The target is uL29, a protein of the large ribosomal subunit. The site considered here runs along its helices and into its C-terminal tail, mixing aliphatic side chains with charged, mostly basic ones.

Target sequence: MKPDEIRKMTKEERLRRLNELRLELIKLRMQARVGTLTNTARIRNIKRDIARILTIMREEELGISRK

The binder is a nanobody (VHH) that starts as: QVQLQESGGGLVAAGGSLRLSCAASGNNLRILVAGWYRQAPGKERELVASINRDGDTRYADSVKGRFTISRDNAKNTVYLAMASLKPEDTAVYYCAAFIPNLDDDDDPFALDKLYWGQGTQVTVSS

Co-folded model of the target and the binder:
């Protein structure tokens, strides 16, 4: 997910996407714990996307904007 | 574990200058967003200046033209250069930083933490 795409999203869209990513991360971590996870890179990619969304939300909260 | 340490506060005459520093300690740290806040006695904490990793900044109207936020990514340090200081700038100044740790905890909500320093006192005498 590209930072510019996240910047164009509404707050509600960002929160919805963040919730979806968090739920998927919980599922994948459970699969890893029981040994059924096949795409181990997906966990790191989800963490990166969560961090990107949170970074942009913090920038806007702190008044840093744009492009 | 991430810790922020502010320094550079003190007593200064009106019209003077100070430079505050906020150093983050820990391994493999990346400060993605940081800000300086201040709280005067009896007042609510207010955002003074903020900066992201690309160097984009924002300032409160009350400090524009007098204060400059900057960062040194190699040192994991954020600075606030304060010039033309006024008695109304007297406050405890706090550094806050968003530093997600992708290598830590499995908890998906642990990535939402904003870290705070303990504060440094700035006193501007008339």
């Amino acid at each position: 997910m590209k930072p510019d795409e996240i910047r164009k999203m509404t707050k509600e869209e960002r929160l919805r996407r963040l919730n979806e990513l968090r739920l998927e991360l919980i599922k994948l971590r459970m699969q890893a714990r029981v040994g059924t996870l096949t795409n181990t890179a997906r966990i790191r990619n989800i963490k990166r996307d969560i961090a990107r969304i949170l970074t942009i939300m913090r920038e806007e909260e702190l008044g840093i904007s744009r492009k | 574990q991430v810790q922020l340490q502010e320094s550079g506060g003190g007593l200064v005459a009106a019209g003077g200058s100070l430079r505050l520093s906020c150093a983050a300690s820990g391994n493999n740290l990346r400060i993605l967003v940081a800000g300086w806040y201040r709280q005067a006695p009896g007042k609510e904490r207010e955002l003074v200046a903020s900066i992201n990793r690309d160097g984009d900044t924002r300032y409160a109207d009350s400090v524009k033209g007098r204060f400059t936020i900057s960062r040194d990514n190699a040192k994991n340090t954020v600075y606030l250069a304060m010039a033309s200081l006024k008695p109304e700038d007297t406050a405890v100044y706090y550094c806050a930083a968003f530093i997600p740790n992708l290598d830590d905890d499995d908890d998906p909500f642990a990535l939402d933490k904003l870290y705070w320093g303990q504060g440094t006192q700035v006193t501007v005498s008339s």

Numbering is sequential along each chain and follows no antibody scheme. All structures and binding effects here are model predictions, so experiments might show something different.

## Candidate 1: R58G

Our model suggests that R58G greatly enhances recognition of the target. The starting design cannot be placed reliably, whereas this one docks with CDR2 Gly58 grazing target Gly63 and Ile64. Glycine adds little contact, so the benefit probably comes from removing a bulky, positive side chain near the target's basic tail. The edit is carried forward.

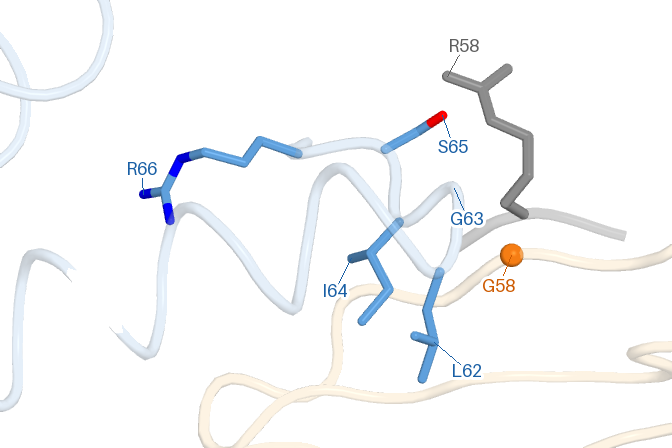
R58G near target Gly63 and Ile64, with the old side chain in gray, the new in orange and target residues in blue. In every panel, a dashed line is a polar contact in that particular model; a bond that most other predictions lack is treated as absent in the text.

## Candidate 2: D106F

The modeled complex suggests that D106F, versus the best design so far, leaves binding about the same. In CDR3, Asp106 only brushes target Arg29, while Phe106 rests against target Leu25 and Lys47 and forms a backbone hydrogen bond to Arg29. The added contacts bring no evident benefit, and Asp106 stays.

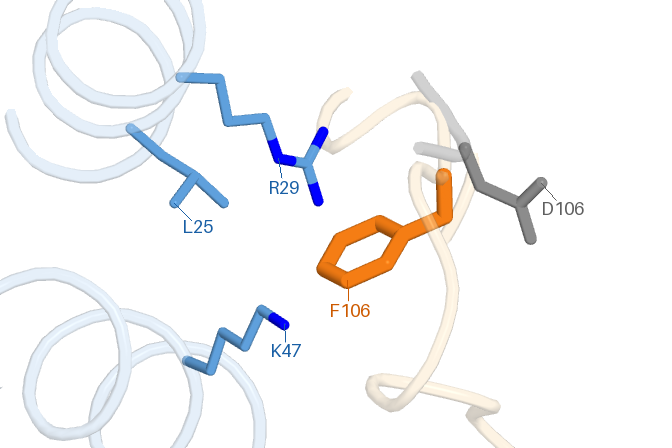
D106F beside target Leu25, Arg29 and Lys47.

## Candidate 3: G58R, F98H, P108I

The computed verdict on G58R, F98H and P108I is greatly reduced binding. No reliable pose remains. Previously, binder Phe98 lay against target Leu54, Thr55 and Arg58, and binder Pro108 against target Arg22, Leu25 and Ile26. Restoring the binder's original arginine could suffice to explain the loss, but the edits are not separated. None is kept.

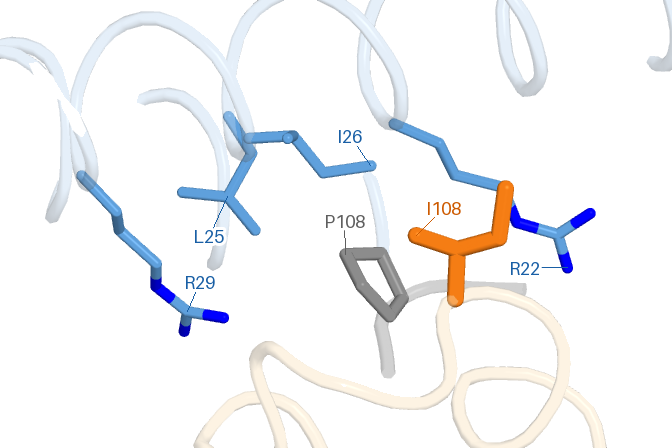
P108I beside target Arg22, Leu25 and Ile26.

## Candidate 4: V33I, P108I

Our model suggests that V33I with P108I hinders recognition, and both are dropped. CDR1 residue 33 contacts target Arg58 either way, while binder Ile108 trades proline's contacts for target Ile50. Losing proline's rigidity may reshape CDR3, although the larger Ile33 could also contribute.

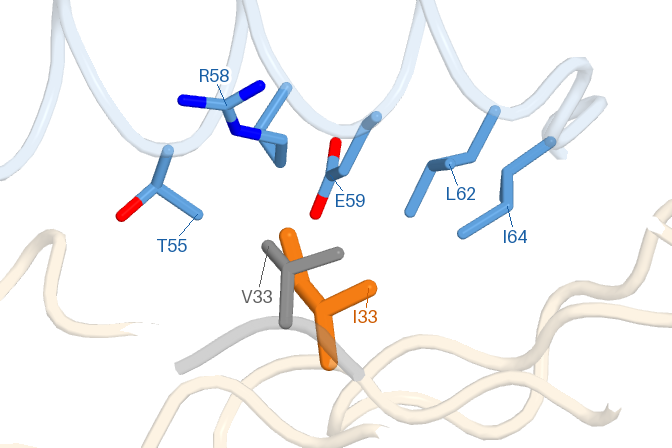
V33I beside target Thr55, Arg58 and Glu59.

## Candidate 5: F98Y

The modeled complex suggests that F98Y tightens binding. This CDR3 ring stays against target Arg58 and exchanges contacts with target Leu54 and Thr55 for packing and a hydrogen bond with Glu61. Pairing the new hydroxyl with a carboxylate probably explains the gain, and Tyr98 is retained.

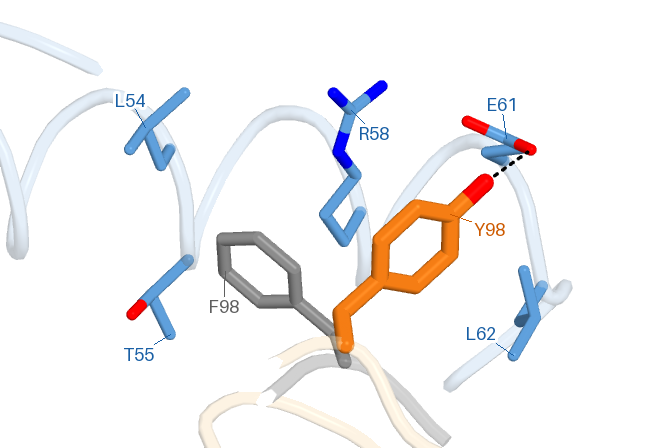
F98Y beside target Leu54, Arg58 and Glu61.

## Candidate 6: N101P, L102Y, D112G

The predicted verdict on N101P, L102Y and D112G is much weaker binding, so none is adopted. The nanobody no longer docks reliably. In the best design so far, its Leu102 lies against target Lys47 and Ile50, its Asp112 forms a salt bridge with target Arg58, and its Asn101 has no stable partner. Lost charge pairing, a poorly fitting ring or an altered backbone could each be responsible.

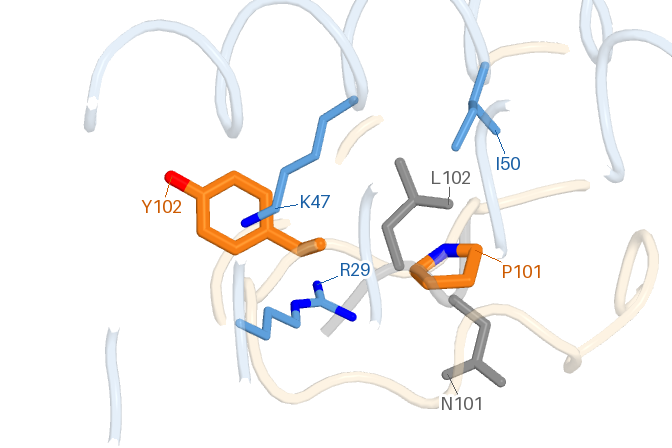
L102Y and N101P, overlaid on the earlier design's pose, near target Arg29, Lys47 and Ile50.

## Candidate 7: Y98W, L111S, D112N

Our model suggests that Y98W, L111S and D112N together severely hinder recognition. Binder Trp98 loses the hydrogen bond to target Glu61. Binder Leu111 had nestled among target Leu18, Arg22, Ile50 and Leu54, whereas serine only skims Leu54. Binder Asn112 hydrogen-bonds to target Thr55 in place of the salt bridge. Contacts also shift elsewhere, and a new salt bridge from binder Asp105 to target Lys47 evidently cannot compensate. The set is discarded.

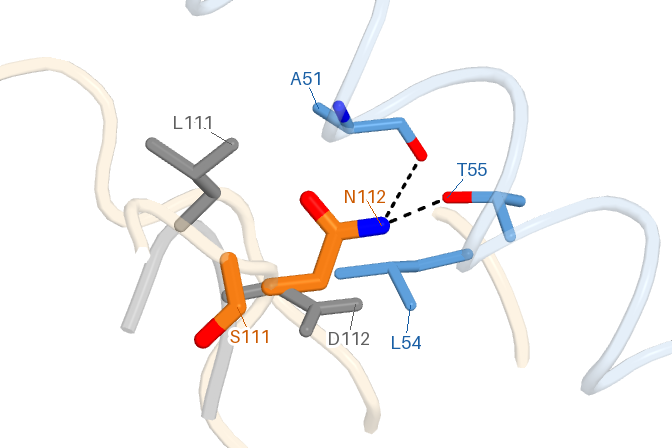
L111S and D112N near target Ala51, Leu54 and Thr55, with the old binder overlaid on the new pose.

## Candidate 8: Y98L

The modeled complex suggests that Y98L greatly loosens binding, and no dependable pose is found. Leucine cannot hydrogen-bond to target Glu61, but neither could phenylalanine, which did dock. The flat aromatic face against target Arg58 therefore seems important, and binder Tyr98 stays.

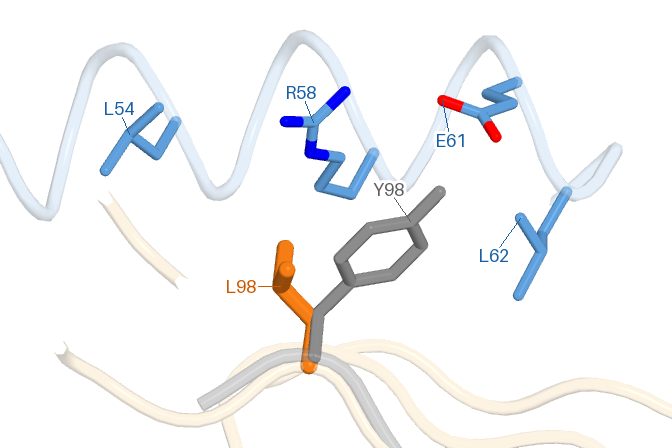
Y98L, overlaid on the earlier design's pose, near target Arg58 and Glu61.

## Candidate 9: L102W, F109Y, A110G

The computed verdict on L102W, F109Y and A110G is improved binding. Binder Trp102 keeps leucine's packing and its backbone hydrogen bond to target Arg29, and also reaches target Leu25 and Ala51. Binder Tyr109 retains target Arg22 and adds Ile26, while binder residue 110 makes no lasting contact in either form. Broader nonpolar coverage plausibly helps, and all three edits advance together.

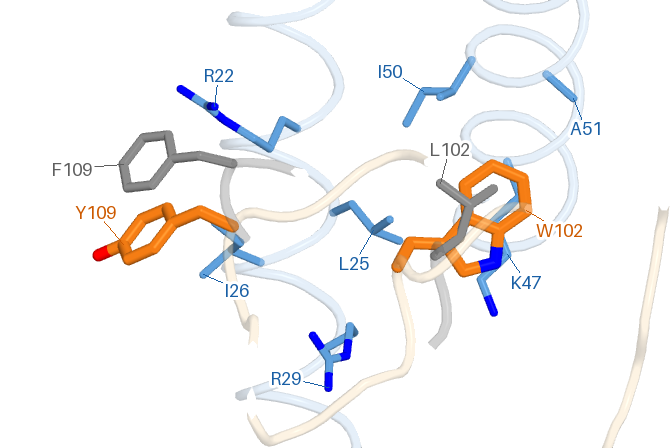
L102W and F109Y among target Arg22, Leu25, Ile26, Ile50 and Ala51.

## Candidate 10: S50G

Our model suggests that S50G hinders recognition. CDR2 Ser50 hydrogen-bonds to the backbone of target Leu62 and sits against Leu62 and Ile64, which glycine hardly reaches. Binder Tyr98 and Trp102 also lose some packing, although binder Val33 gains target Thr55. Serine appears to anchor the start of the target's tail and is kept.

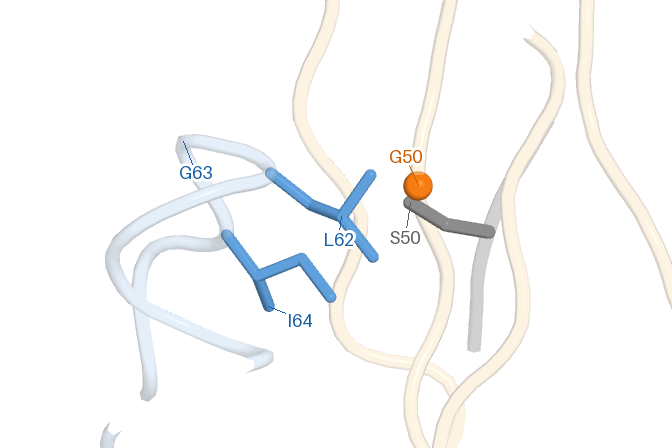
S50G beside target Leu62, Gly63 and Ile64.

## Candidate 11: W102Y

The modeled complex suggests that W102Y loosens binding sharply. Tyrosine preserves tryptophan's contacts except for target Ala51. The smaller, hydroxyl-bearing ring may suit this nonpolar patch poorly, but leucine also lacked that contact, so the contacts do not explain so large a drop. Binder Trp102 remains.

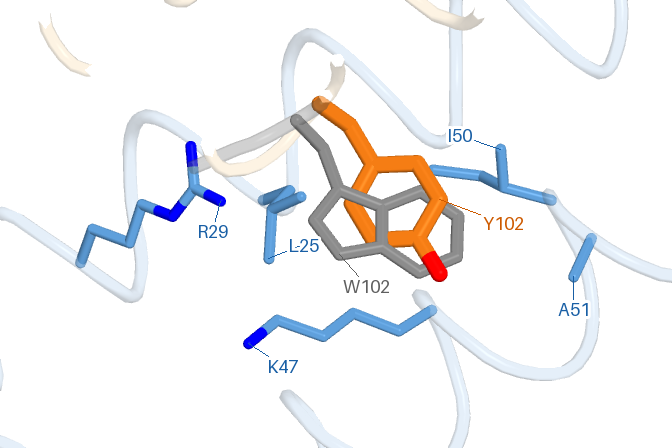
W102Y beside target Leu25, Lys47, Ile50 and Ala51.

## Candidate 12: R30I, N52G

The predicted verdict on R30I with N52G is improved binding, and both are carried forward. CDR1 residue 30 loses a marginal contact with target Ala51. CDR2 residue 52 gives up a hydrogen bond to target Glu59 and most of its packing against Glu59 and Ile64. Binder Asp54 loses its salt bridge to target Arg66, while binder Val33 gains target Thr55. These changes, mostly losses, do not explain the gain, though less positive charge near a basic target might help.

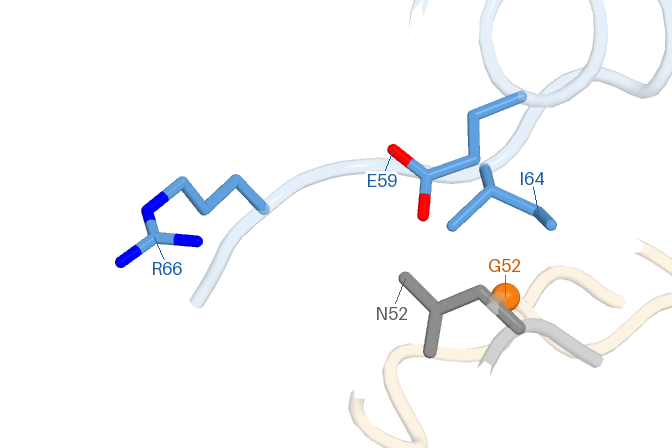
N52G beside target Glu59, Ile64 and Arg66.

## Candidate 13: D54F, Y109E, L111V

Our model suggests that D54F, Y109E and L111V hinder recognition, so none is kept. Binder residue 54 has no stable contact before or after. Binder Glu109 only grazes target Arg22 and loses Ile26, and binder Val111 swaps target Leu18 for Leu54. Reduced nonpolar coverage may contribute, as may repulsion from binder Asp56, now near target Glu59.

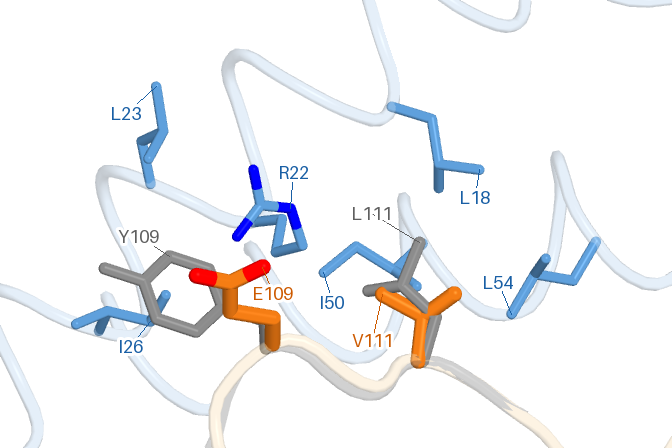
L111V and Y109E among target Leu18, Arg22, Ile26 and Leu54.

## Candidate 14: D54Q

The modeled complex suggests that D54Q does not appreciably change binding. Neither side chain engages the target steadily from this CDR2 position, which fits the neutral result. Binder Asp54 stays.

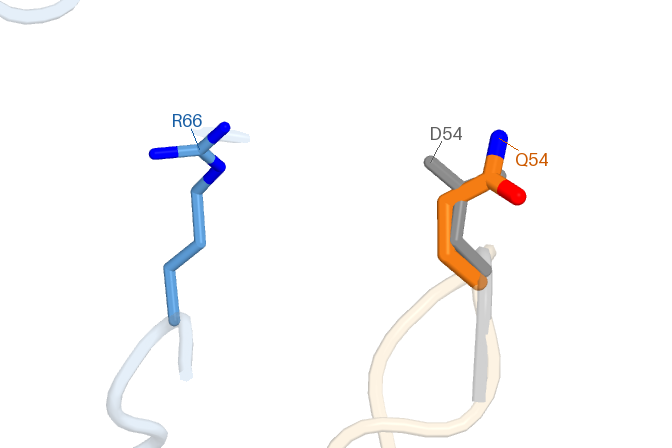
D54Q near target Arg66.

## Candidate 15: W102P

The computed verdict on W102P is greatly reduced binding, and the edit is dropped. Proline merely brushes target Leu25 and Arg29, losing tryptophan's packing and backbone hydrogen bond. Binder Tyr109 also loses target Arg22 and Ile26, suggesting that proline's constrained backbone disturbs more of CDR3.

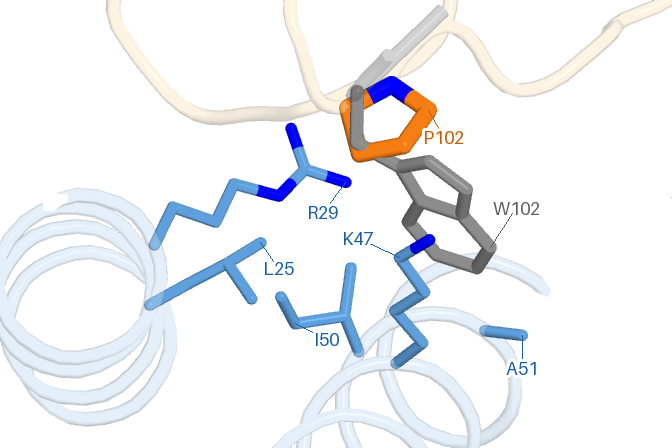
W102P beside target Leu25, Arg29, Lys47 and Ile50.

## Candidate 16: Y98A, L111W

Our model suggests that Y98A with L111W severely hinders recognition. The binder has no reliable placement. Its Ala98 lacks the ring that met target Arg58 and Glu61, and its Trp111 may crowd the space by target Leu18, Arg22 and Ile50. Given Y98L, the missing ring could suffice. Neither edit is adopted.

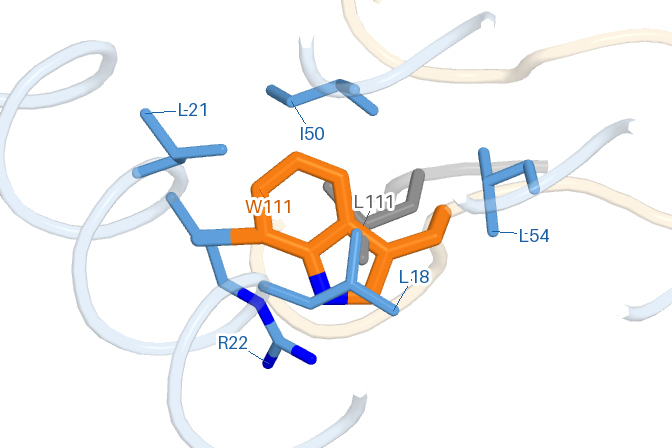
L111W among target Leu18, Arg22, Ile50 and Leu54.

## Candidate 17: L29I

The modeled complex suggests that L29I leaves binding essentially unchanged. This conservative CDR1 swap involves no persistent target contact, and binder Leu29 is retained.

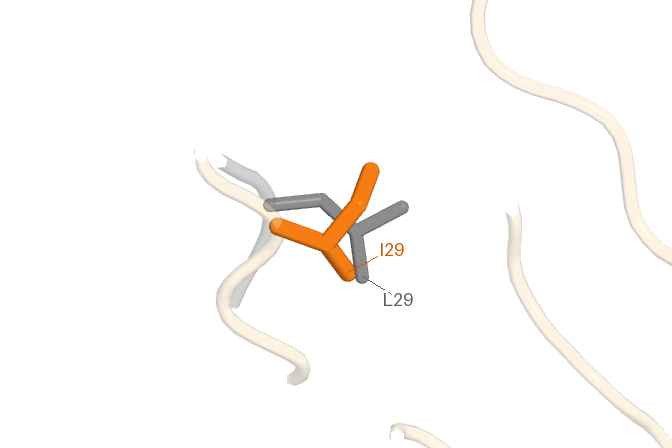
L29I, with no target residue close enough to draw.

## The final design

Candidate 12 is the best overall, carrying R30I, N52G, R58G, F98Y, L102W, F109Y and A110G. It has a confidently modeled interface and is predicted to bind far better than the start.

Final sequence: QVQLQESGGGLVAAGGSLRLSCAASGNNLIILVAGWYRQAPGKERELVASIGRDGDTGYADSVKGRFTISRDNAKNTVYLAMASLKPEDTAVYYCAAYIPNWDDDDDPYGLDKLYWGQGTQVTVSS

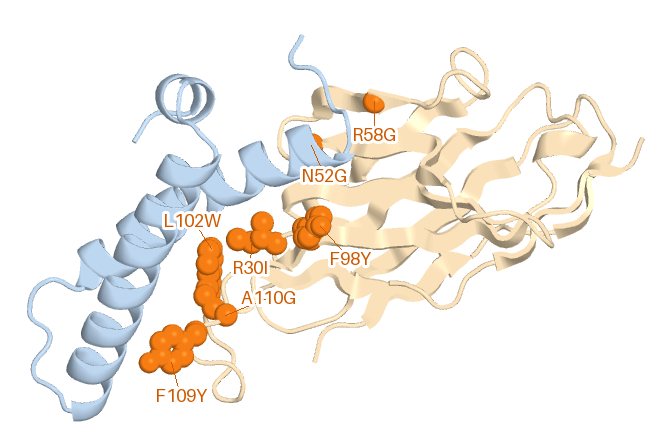
The final complex, with the target in pale blue, the binder in pale orange and side chains that differ from the start as orange spheres.

The predictions favor a CDR3 that covers the target helices with aromatic and aliphatic side chains. Single edits best support binder Tyr98, whose ring and hydroxyl suit target Arg58 and Glu61, and binder Trp102, which spans target Leu25, Lys47, Ile50 and Ala51. Combined edits suggest keeping an aromatic at binder position 109, leucine at 111 and proline at 108. Binder Asp103, Asp105 and Asp112 pair with target Lys47, Arg29/Arg33 and Arg58, respectively, though none is tested alone.

Outside CDR3, binder Leu32, Val33 and Leu47 add nonpolar packing. Near the target's tail, the predictions favor small binder residues: a hydrogen-bonding serine at 50 and glycine at 58. They argue against arginine at binder position 58, removal of the serine side chain at 50, loss of the ring at 98, and tyrosine or proline at 102.